# Side-chain edits to a minibinder for a Listeria booriae DUF1310 protein

A loop proline, set between a serine and a methionine, marks one end of the binding site on this DUF1310 family protein from Listeria booriae. From there the site crosses a stretch of strands to a pair of aspartates in helices.

Target sequence: MKYKMDQQKLQDDMVKVVKANEHLVEDDLKQDDKYDRIKSVSIEYNSIMKSPMGGLLFQGYVNDDPSLTFNAGFQKYQDEIETSNVAPKEKLDEFL

Starting design, an 87-residue minibinder: MKKKEFYYVFYKNYLKLLNVLRYIYEKRNISKKTLKNLKKFIKAALRIKKKYERKEPSKKTIKKLKRELENKWFDFLKNLQKELEKQ

Backbone model:
């Protein structure tokens, strides 16, 4: 009975959550950006998925360069959304 | 010096491992690929523990070790979720 519309609605809801909170990802990444090399953060909205342990998982990149990738996620804690699993991948880690 | 921060990193990863082991036990139908990714995480954590059990790492090294473990954990979670969506 529940078809592709339910899955699209779920995806749209996850995208809304990520868009509303993407500043938290930028803040997290910038904590280790002591030379201010991050100028922009882009989230790959098609990568957004549920985490099997609760929350959201997604990927993104910085400075309009898809090779400078990071992993990221959100989880709920006391009714607040917080980042989880935020880490530069190898090329971004070397860039920073 | 940095012993408290280093042990906190391992404590958090130990809790992650306990939670996922319970989850895997309850599911019983977890692929070899997913277990391989979990094994990569466990091996990385054990290698780090053994290398630094007698010598505390620098703050810079702790950050890199934390990033390595987070990325391996992310890969495990992503693959587990994809497998569950196929079931």
């Amino acid at each position: 009975m529940k078809y592709k519309m339910d899955q699209q609605k779920l995806q749209d809801d996850m995208v809304k959550v990520v868009k509303a909170n993407e500043h938290l990802v930028e803040d997290d990444l910038k904590q280790d950006d002591k030379y201010d090399r991050i100028k922009s953060v882009s989230i790959e909205y098609n990568s957004i998925m549920k985490s099997p342990m609760g929350g959201l998982l997604f990927q993104g990149y910085v400075n309009d360069d898809p090779s400078l990738t990071f992993n990221a996620g959100f989880q709920k804690y006391q009714d607040e959304i917080e980042t989880s699993n935020v880490a530069p991948k190898e090329k971004l880690d070397e860039f920073l | 010096m940095k012993k408290k921060e280093f042990y906190y990193v391992f404590y958090k990863n130990y809790l992650k491992l306990l939670n996922v082991l319970r989850y895997i036990y309850e599911k019983r139908n977890i692929s070899k690929k997913t277990l391989k990714n979990l094994k990569k995480f466990i091996k990385a954590a054990l290698r780090i523990k053994k290398k630094y059990e007698r010598k505390e790492p620098s703050k810079k090294t702790i950050k890199k070790l934390k990033r390595e473990l987070e990325n391996k954990w992310f890969d495990f979670l992503k693959n587990l979720q994809k497998e569950l969506e196929k079931q």

All structures and outcomes here come from a prediction model, and real binding may differ.

The binder initially engages the target through helix 3. Its K63 and R67 face the aspartates, N71 and F74 occupy the middle, and L77, L80 and Q81 gather around the proline, target P52. Each step applies an edit to the working design, the best so far, and is compared with it.

## K82E

The edit reverses the charge of binder K82, in helix 3, which only grazes target M49. Computed binding is essentially unchanged, and the lysine stays. Glutamate grazes M49 too, while binder L77 gains contact with target M53. Charge probably matters little at this peripheral position.

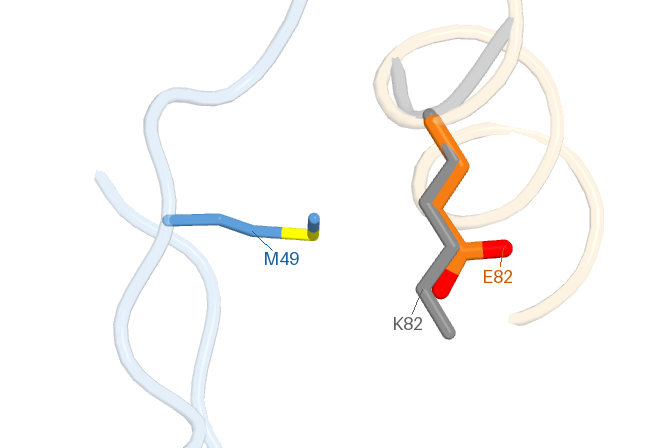
K82E beside target M49, with the old side chain in gray, the new one in orange and target residues in blue. Each close-up shows one of several predicted models, with close polar atoms joined by dashes; the description keeps to bonds found in a majority of the models.

## R67H

Binder R67, in helix 3, forms salt bridges with target D32 and D93 and rests against P88 and D93. Histidine is predicted to stabilize the complex and enters the working design.

H67 hydrogen-bonds to both aspartates and extends the packing to target A87. Elsewhere, binder V20 meets target M53, and binder E70 lies against target N85, hydrogen-bonding to its backbone. The compact ring may let the binder settle closer while still satisfying the acids.

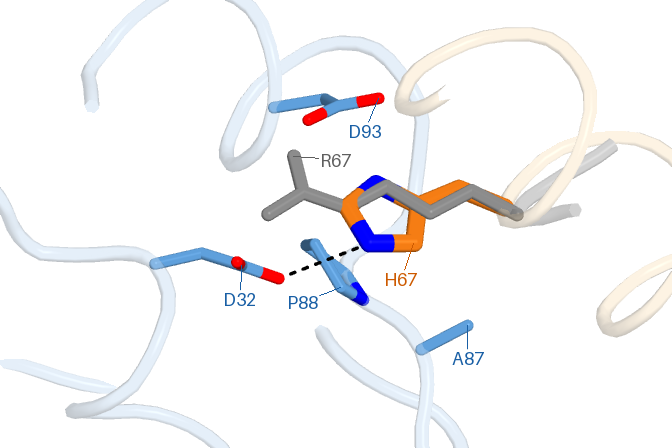
R67H with target D32, A87, P88 and D93.

## K63R

One helical turn earlier, binder K63 now leans on target D32 without its original salt bridge. With arginine, computed binding goes up, and the edit is carried forward alongside R67H. R63 keeps the D32 contact and adds a salt bridge to target D93, probably because its longer reach and broad guanidinium group suit the acidic patch.

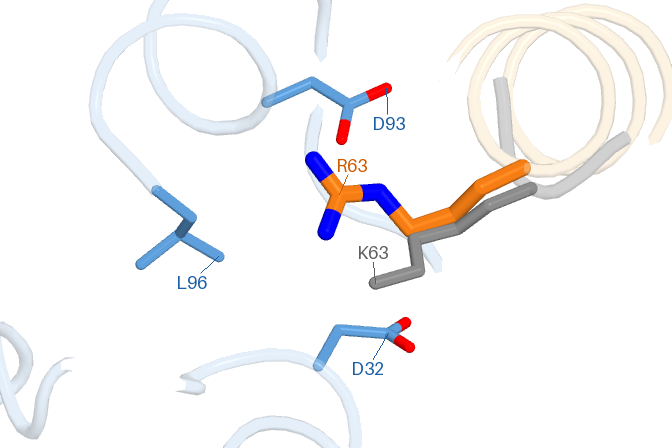
K63R with target D32, D93 and L96.

## L77E

Binder L77, in helix 3, sits against target P52 and L57. Glutamate brings a predicted loss and is not kept. It retains those neighbors, touches target M53 and hydrogen-bonds to S51, but other contacts lapse, including binder Y23 with M53 and the bond from binder E70 to target N85. Placing a carboxylate among nonpolar groups likely costs more than the new bond returns.

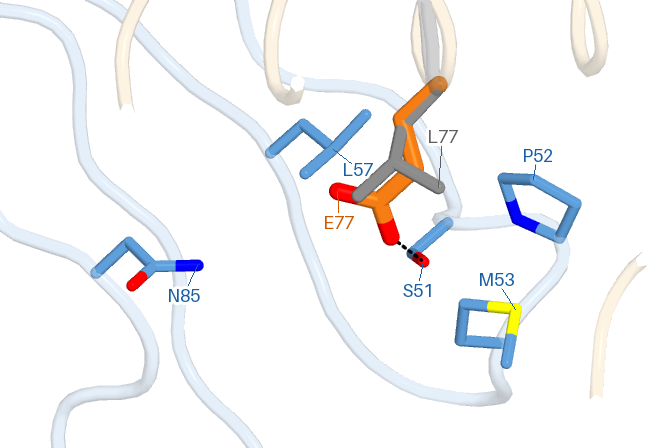
L77E with target S51, P52, M53 and L57.

## N71Q

Binder N71, in helix 3, hydrogen-bonds to the target's own N71 and to the backbone of P88, and also contacts K89. Lengthening it to glutamine is predicted to destabilize the complex, so asparagine remains. The P88 and K89 contacts survive, but the bond to target N71 disappears and binder E70 loses packing. The extra methylene seems to carry the amide out of register.

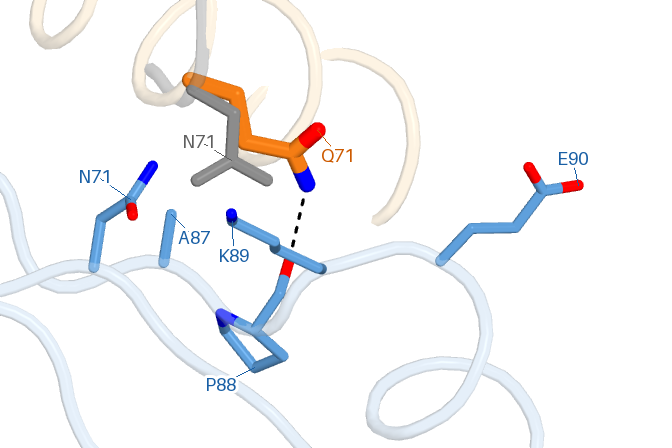
N71Q with target N71, P88 and K89.

## F74Y

Binder F74, in helix 3, covers the target strand residues L57, F58, Q59 and N71. Computed binding goes down with tyrosine, and F74 is retained. The ring keeps these partners and its hydroxyl bonds to the F58 backbone, yet binder E70 loses its hydrogen bond to target N85. Accommodating a polar group here may shift the helix unfavorably.

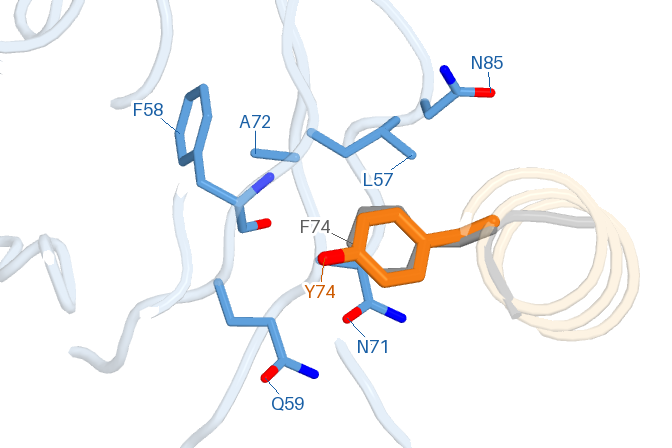
F74Y with target L57, F58, Q59 and N71.

## V9Y

Binder V9 lies in helix 1 and has no lasting contact with the target. Tyrosine gives a predicted loss and is dropped. It makes no steady contact either, although binder Y23 parts from target M53. The bulkier residue might disturb the binder's fold, but the contacts do not establish a cause.

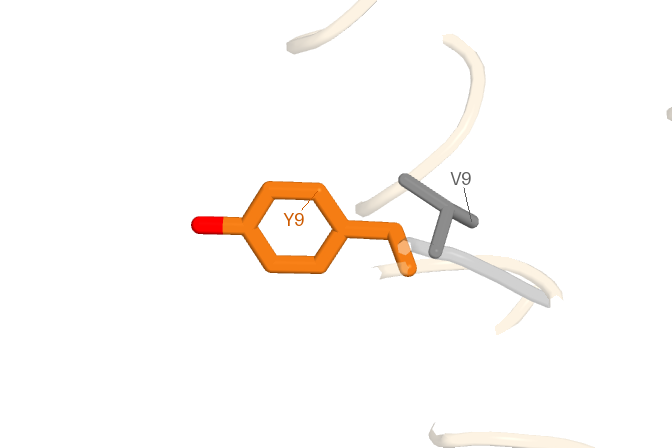
V9Y, with no target residue near enough to be drawn.

## Y23P

Further along helix 1, binder Y23 rests on target M53. Proline is predicted to destabilize the complex, and the tyrosine stays. P23 makes no steady target contact, and binder E70 loses its packing against target N85 and A87, though binder L77 picks up M53. Proline lacks the backbone NH that a helix needs, so distortion may compound the loss of the aromatic ring.

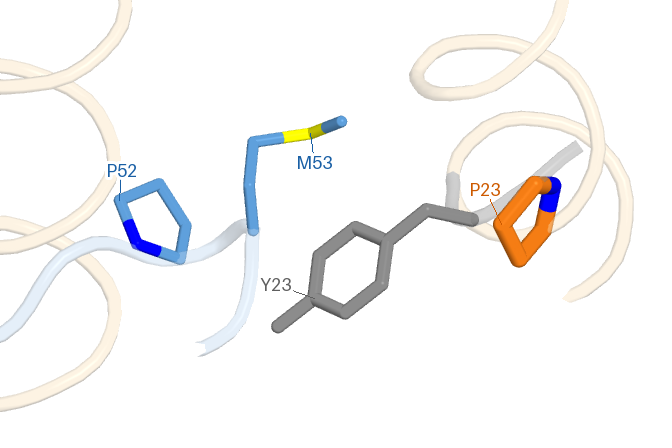
Y23P near target P52 and M53.

## N19D

Binder N19, also in helix 1, just brushes target M53. Computed binding falls with aspartate, which is not adopted. D19 brushes the methionine in the same way, while binder N71 loses contact with target K89. These changes offer no clear explanation.

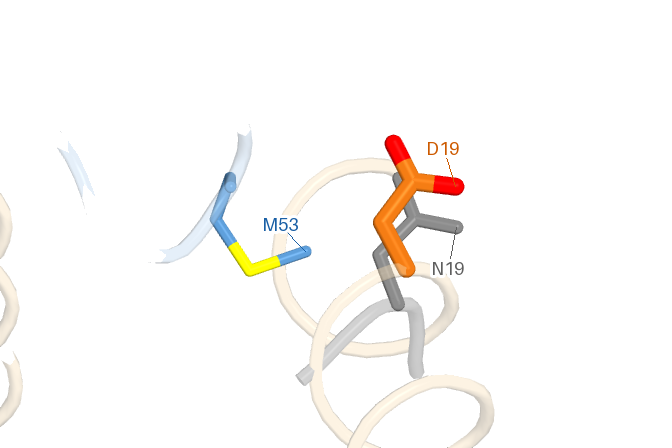
N19D beside target M53.

## N71S

This step shortens binder N71, the partner of target N71, P88 and K89. The result is a predicted loss, leaving the working design as it was. Serine has only a faint contact with target N71, and binder E70 disengages from target N85. Together with N71Q, this suggests that asparagine has the length needed to bond to both target N71 and the P88 backbone.

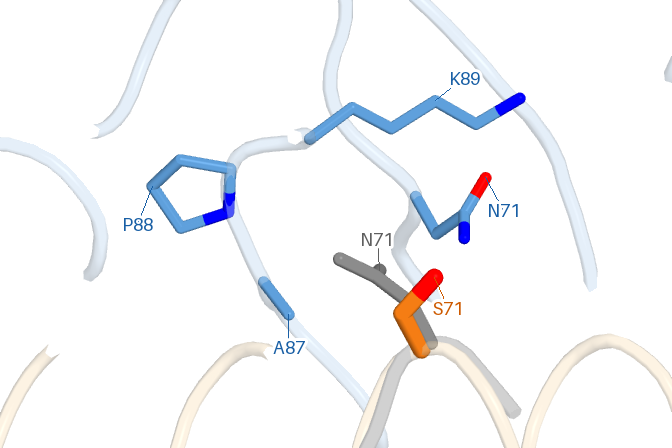
N71S with target N71, P88 and K89.

## R63Y

Binder R63 touches target D32 and pairs with D93. Tyrosine is predicted to destabilize the complex, so arginine is kept. Y63 hardly reaches D32, the salt bridge is gone, and binder H67 loses its own bond to D32. A neutral ring appears to be a poor substitute for a flexible cation beside these acids.

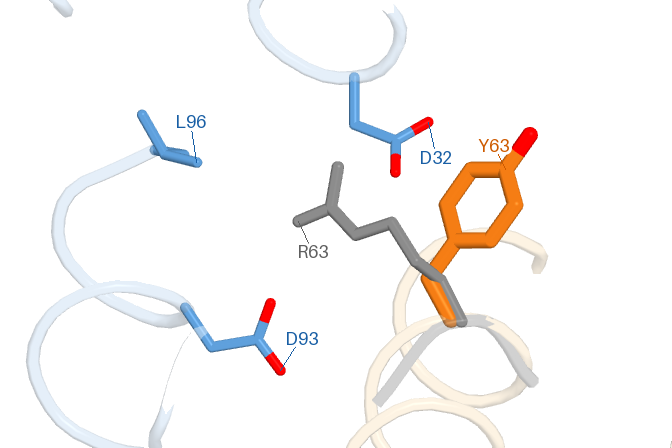
R63Y with target D32, D93 and L96.

## E70I

Binder E70, in helix 3, hydrogen-bonds to target N85 and lies against N85 and A87. With isoleucine, computed binding goes down, and the edit is discarded. I70 preserves the packing but not the hydrogen bond, and binder N71 loses contact with target K89. Nonpolar bulk alone seems insufficient against this loop.

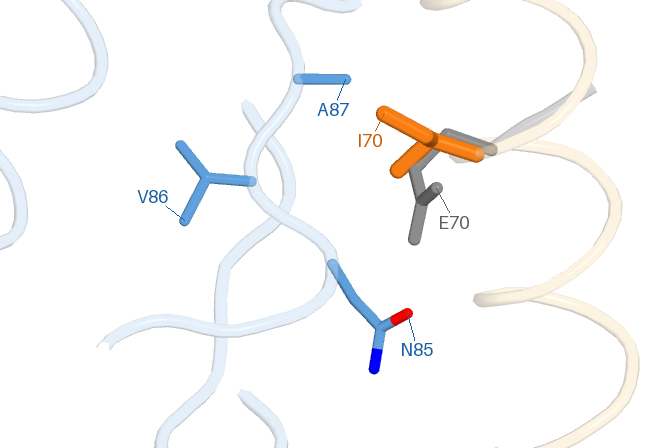
E70I with target N85, V86 and A87.

## H67Y

Binder H67 bonds to target D32 and D93 while nestling against A87 and P88. Tyrosine yields a predicted loss and is set aside. It keeps the packing and the D32 bond but gives up the bond to D93. Binder K66 gains a salt bridge to D32 and binder R63 a bond to the D93 backbone, without making up the difference. The longer ring probably cannot serve both acids as histidine does.

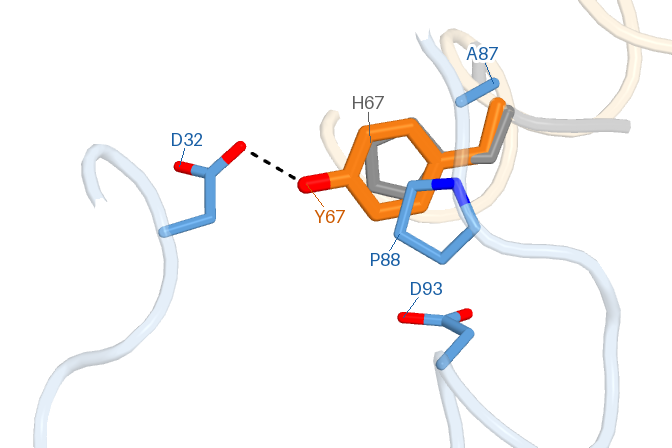
H67Y with target D32, A87, P88 and D93.

## F74Q

Glutamine replaces the ring of binder F74, which spans target L57, F58, Q59 and N71. Computed binding declines, and phenylalanine stays. Q74 hydrogen-bonds to the backbones of target A72 and N85 but leaves F58 and Q59, and binder E70 again loses its bond to N85. As with tyrosine, added hydrogen bonds do not help, suggesting that this surface prefers a nonpolar ring.

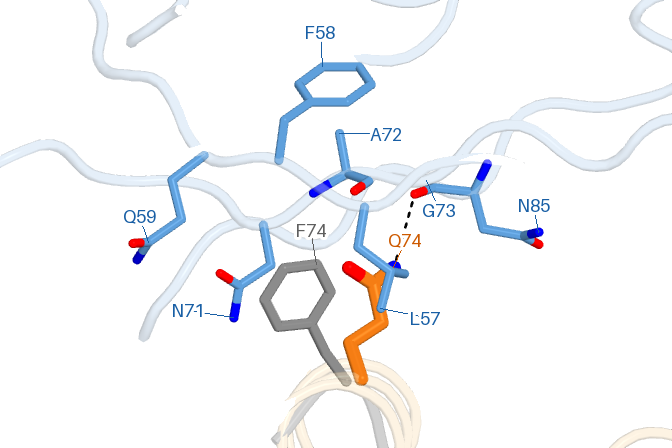
F74Q with target L57, F58, Q59, N71, A72 and N85.

## E70G

This edit removes the side chain of binder E70, which engages target N85 and A87. The predicted loss is large, and glutamate is retained. Glycine hydrogen-bonds to N85 through its backbone but offers no packing, and binder H67 loses contact with A87. Since isoleucine does less harm, the missing bulk and glycine's low helix propensity probably both contribute.

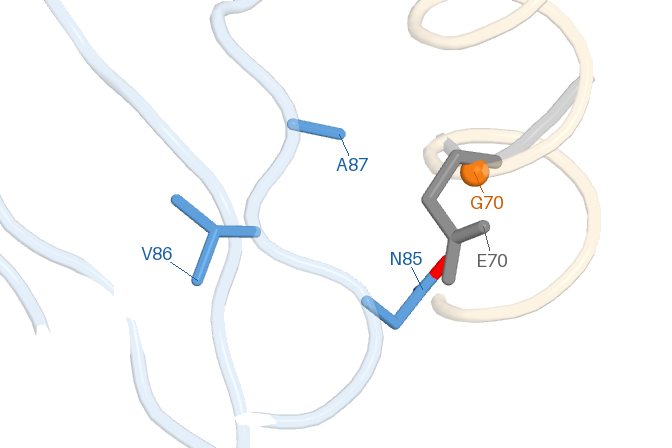
E70G with target N85, V86 and A87.

## H67W

Tryptophan enlarges the ring at binder H67, the hydrogen-bonding partner of target D32 and D93. It is predicted to destabilize the complex and is not carried forward. W67 still lies against target A87, P88 and D93 but bonds to neither aspartate. Histidine's advantage therefore seems to rest on small size and well-placed polar atoms more than on aromatic surface.

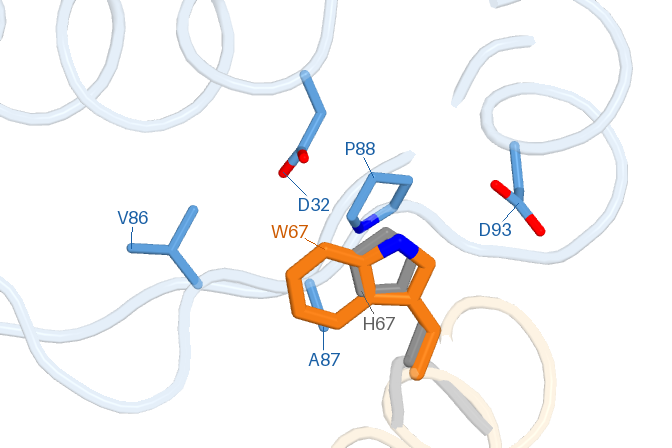
H67W with target D32, A87, P88 and D93.

## R63W

Binder R63, which contacts target D32 and forms a salt bridge with D93, becomes tryptophan. Computed binding drops, so arginine remains. W63 touches D32 and hydrogen-bonds to it but does not engage D93. Lysine and tyrosine also lack the D93 salt bridge, making it the likely source of arginine's advantage.

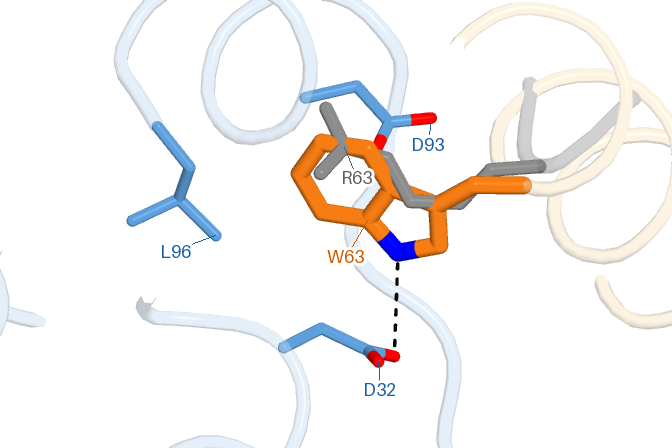
R63W with target D32, D93 and L96.

## L84V

Binder L84, near the end of helix 3, makes a glancing contact with target P52. Valine produces a predicted loss and is not kept. It has no steady target contact, and its branching near the backbone is less suited to a helix. Either could contribute, though so marginal a contact explains little.

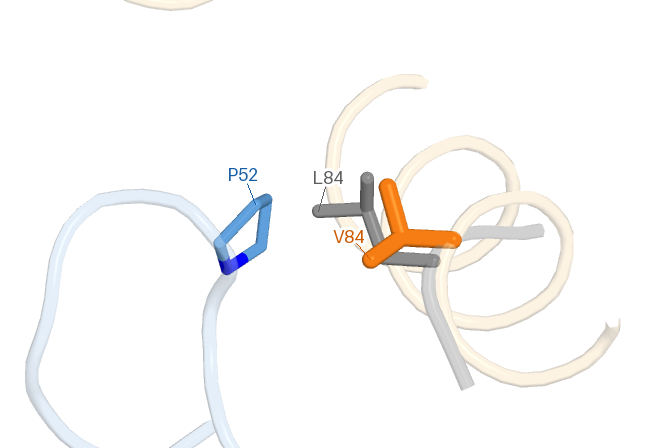
L84V near target P52.

## The resulting design

The best design overall carries R67H/K63R. Its computed binding is far above that of the start, and its interface is modelled with confidence.

Final sequence: MKKKEFYYVFYKNYLKLLNVLRYIYEKRNISKKTLKNLKKFIKAALRIKKKYERKEPSKKTIRKLKHELENKWFDFLKNLQKELEKQ

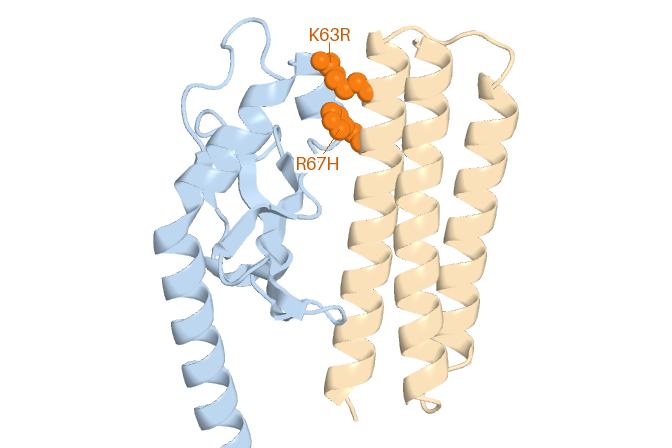
The final complex, with the target in pale blue, the binder in pale orange and the side chains that differ from the start as orange spheres.

## What this target wants from a binder

The predictions favor a helix whose chemistry changes along the site. Facing target D32 and D93, they favor arginine at binder position 63 and a compact, hydrogen-bonding histidine at 67. In the middle, they favor glutamate at 70 against target N85 and A87, and asparagine at 71 to link target N71 with the P88 backbone.

Over the target's strands and P52, the preference is for nonpolar side chains: phenylalanine at binder position 74 and leucine at 77. Binder K78, L80 and Q81, though untested, complete the contact with target M49, K50 and P52, while V20 and Y23 of helix 1 cover target M53.

The predictions disfavor tyrosine or tryptophan at 63 and 67, a longer or shorter side chain at 71, polar groups at 74 and 77, and proline at 23. Isoleucine at 70 is also disfavored, and glycine there most of all. An added hydrogen bond is not expected to help when it comes at the expense of nonpolar fit or neighboring contacts.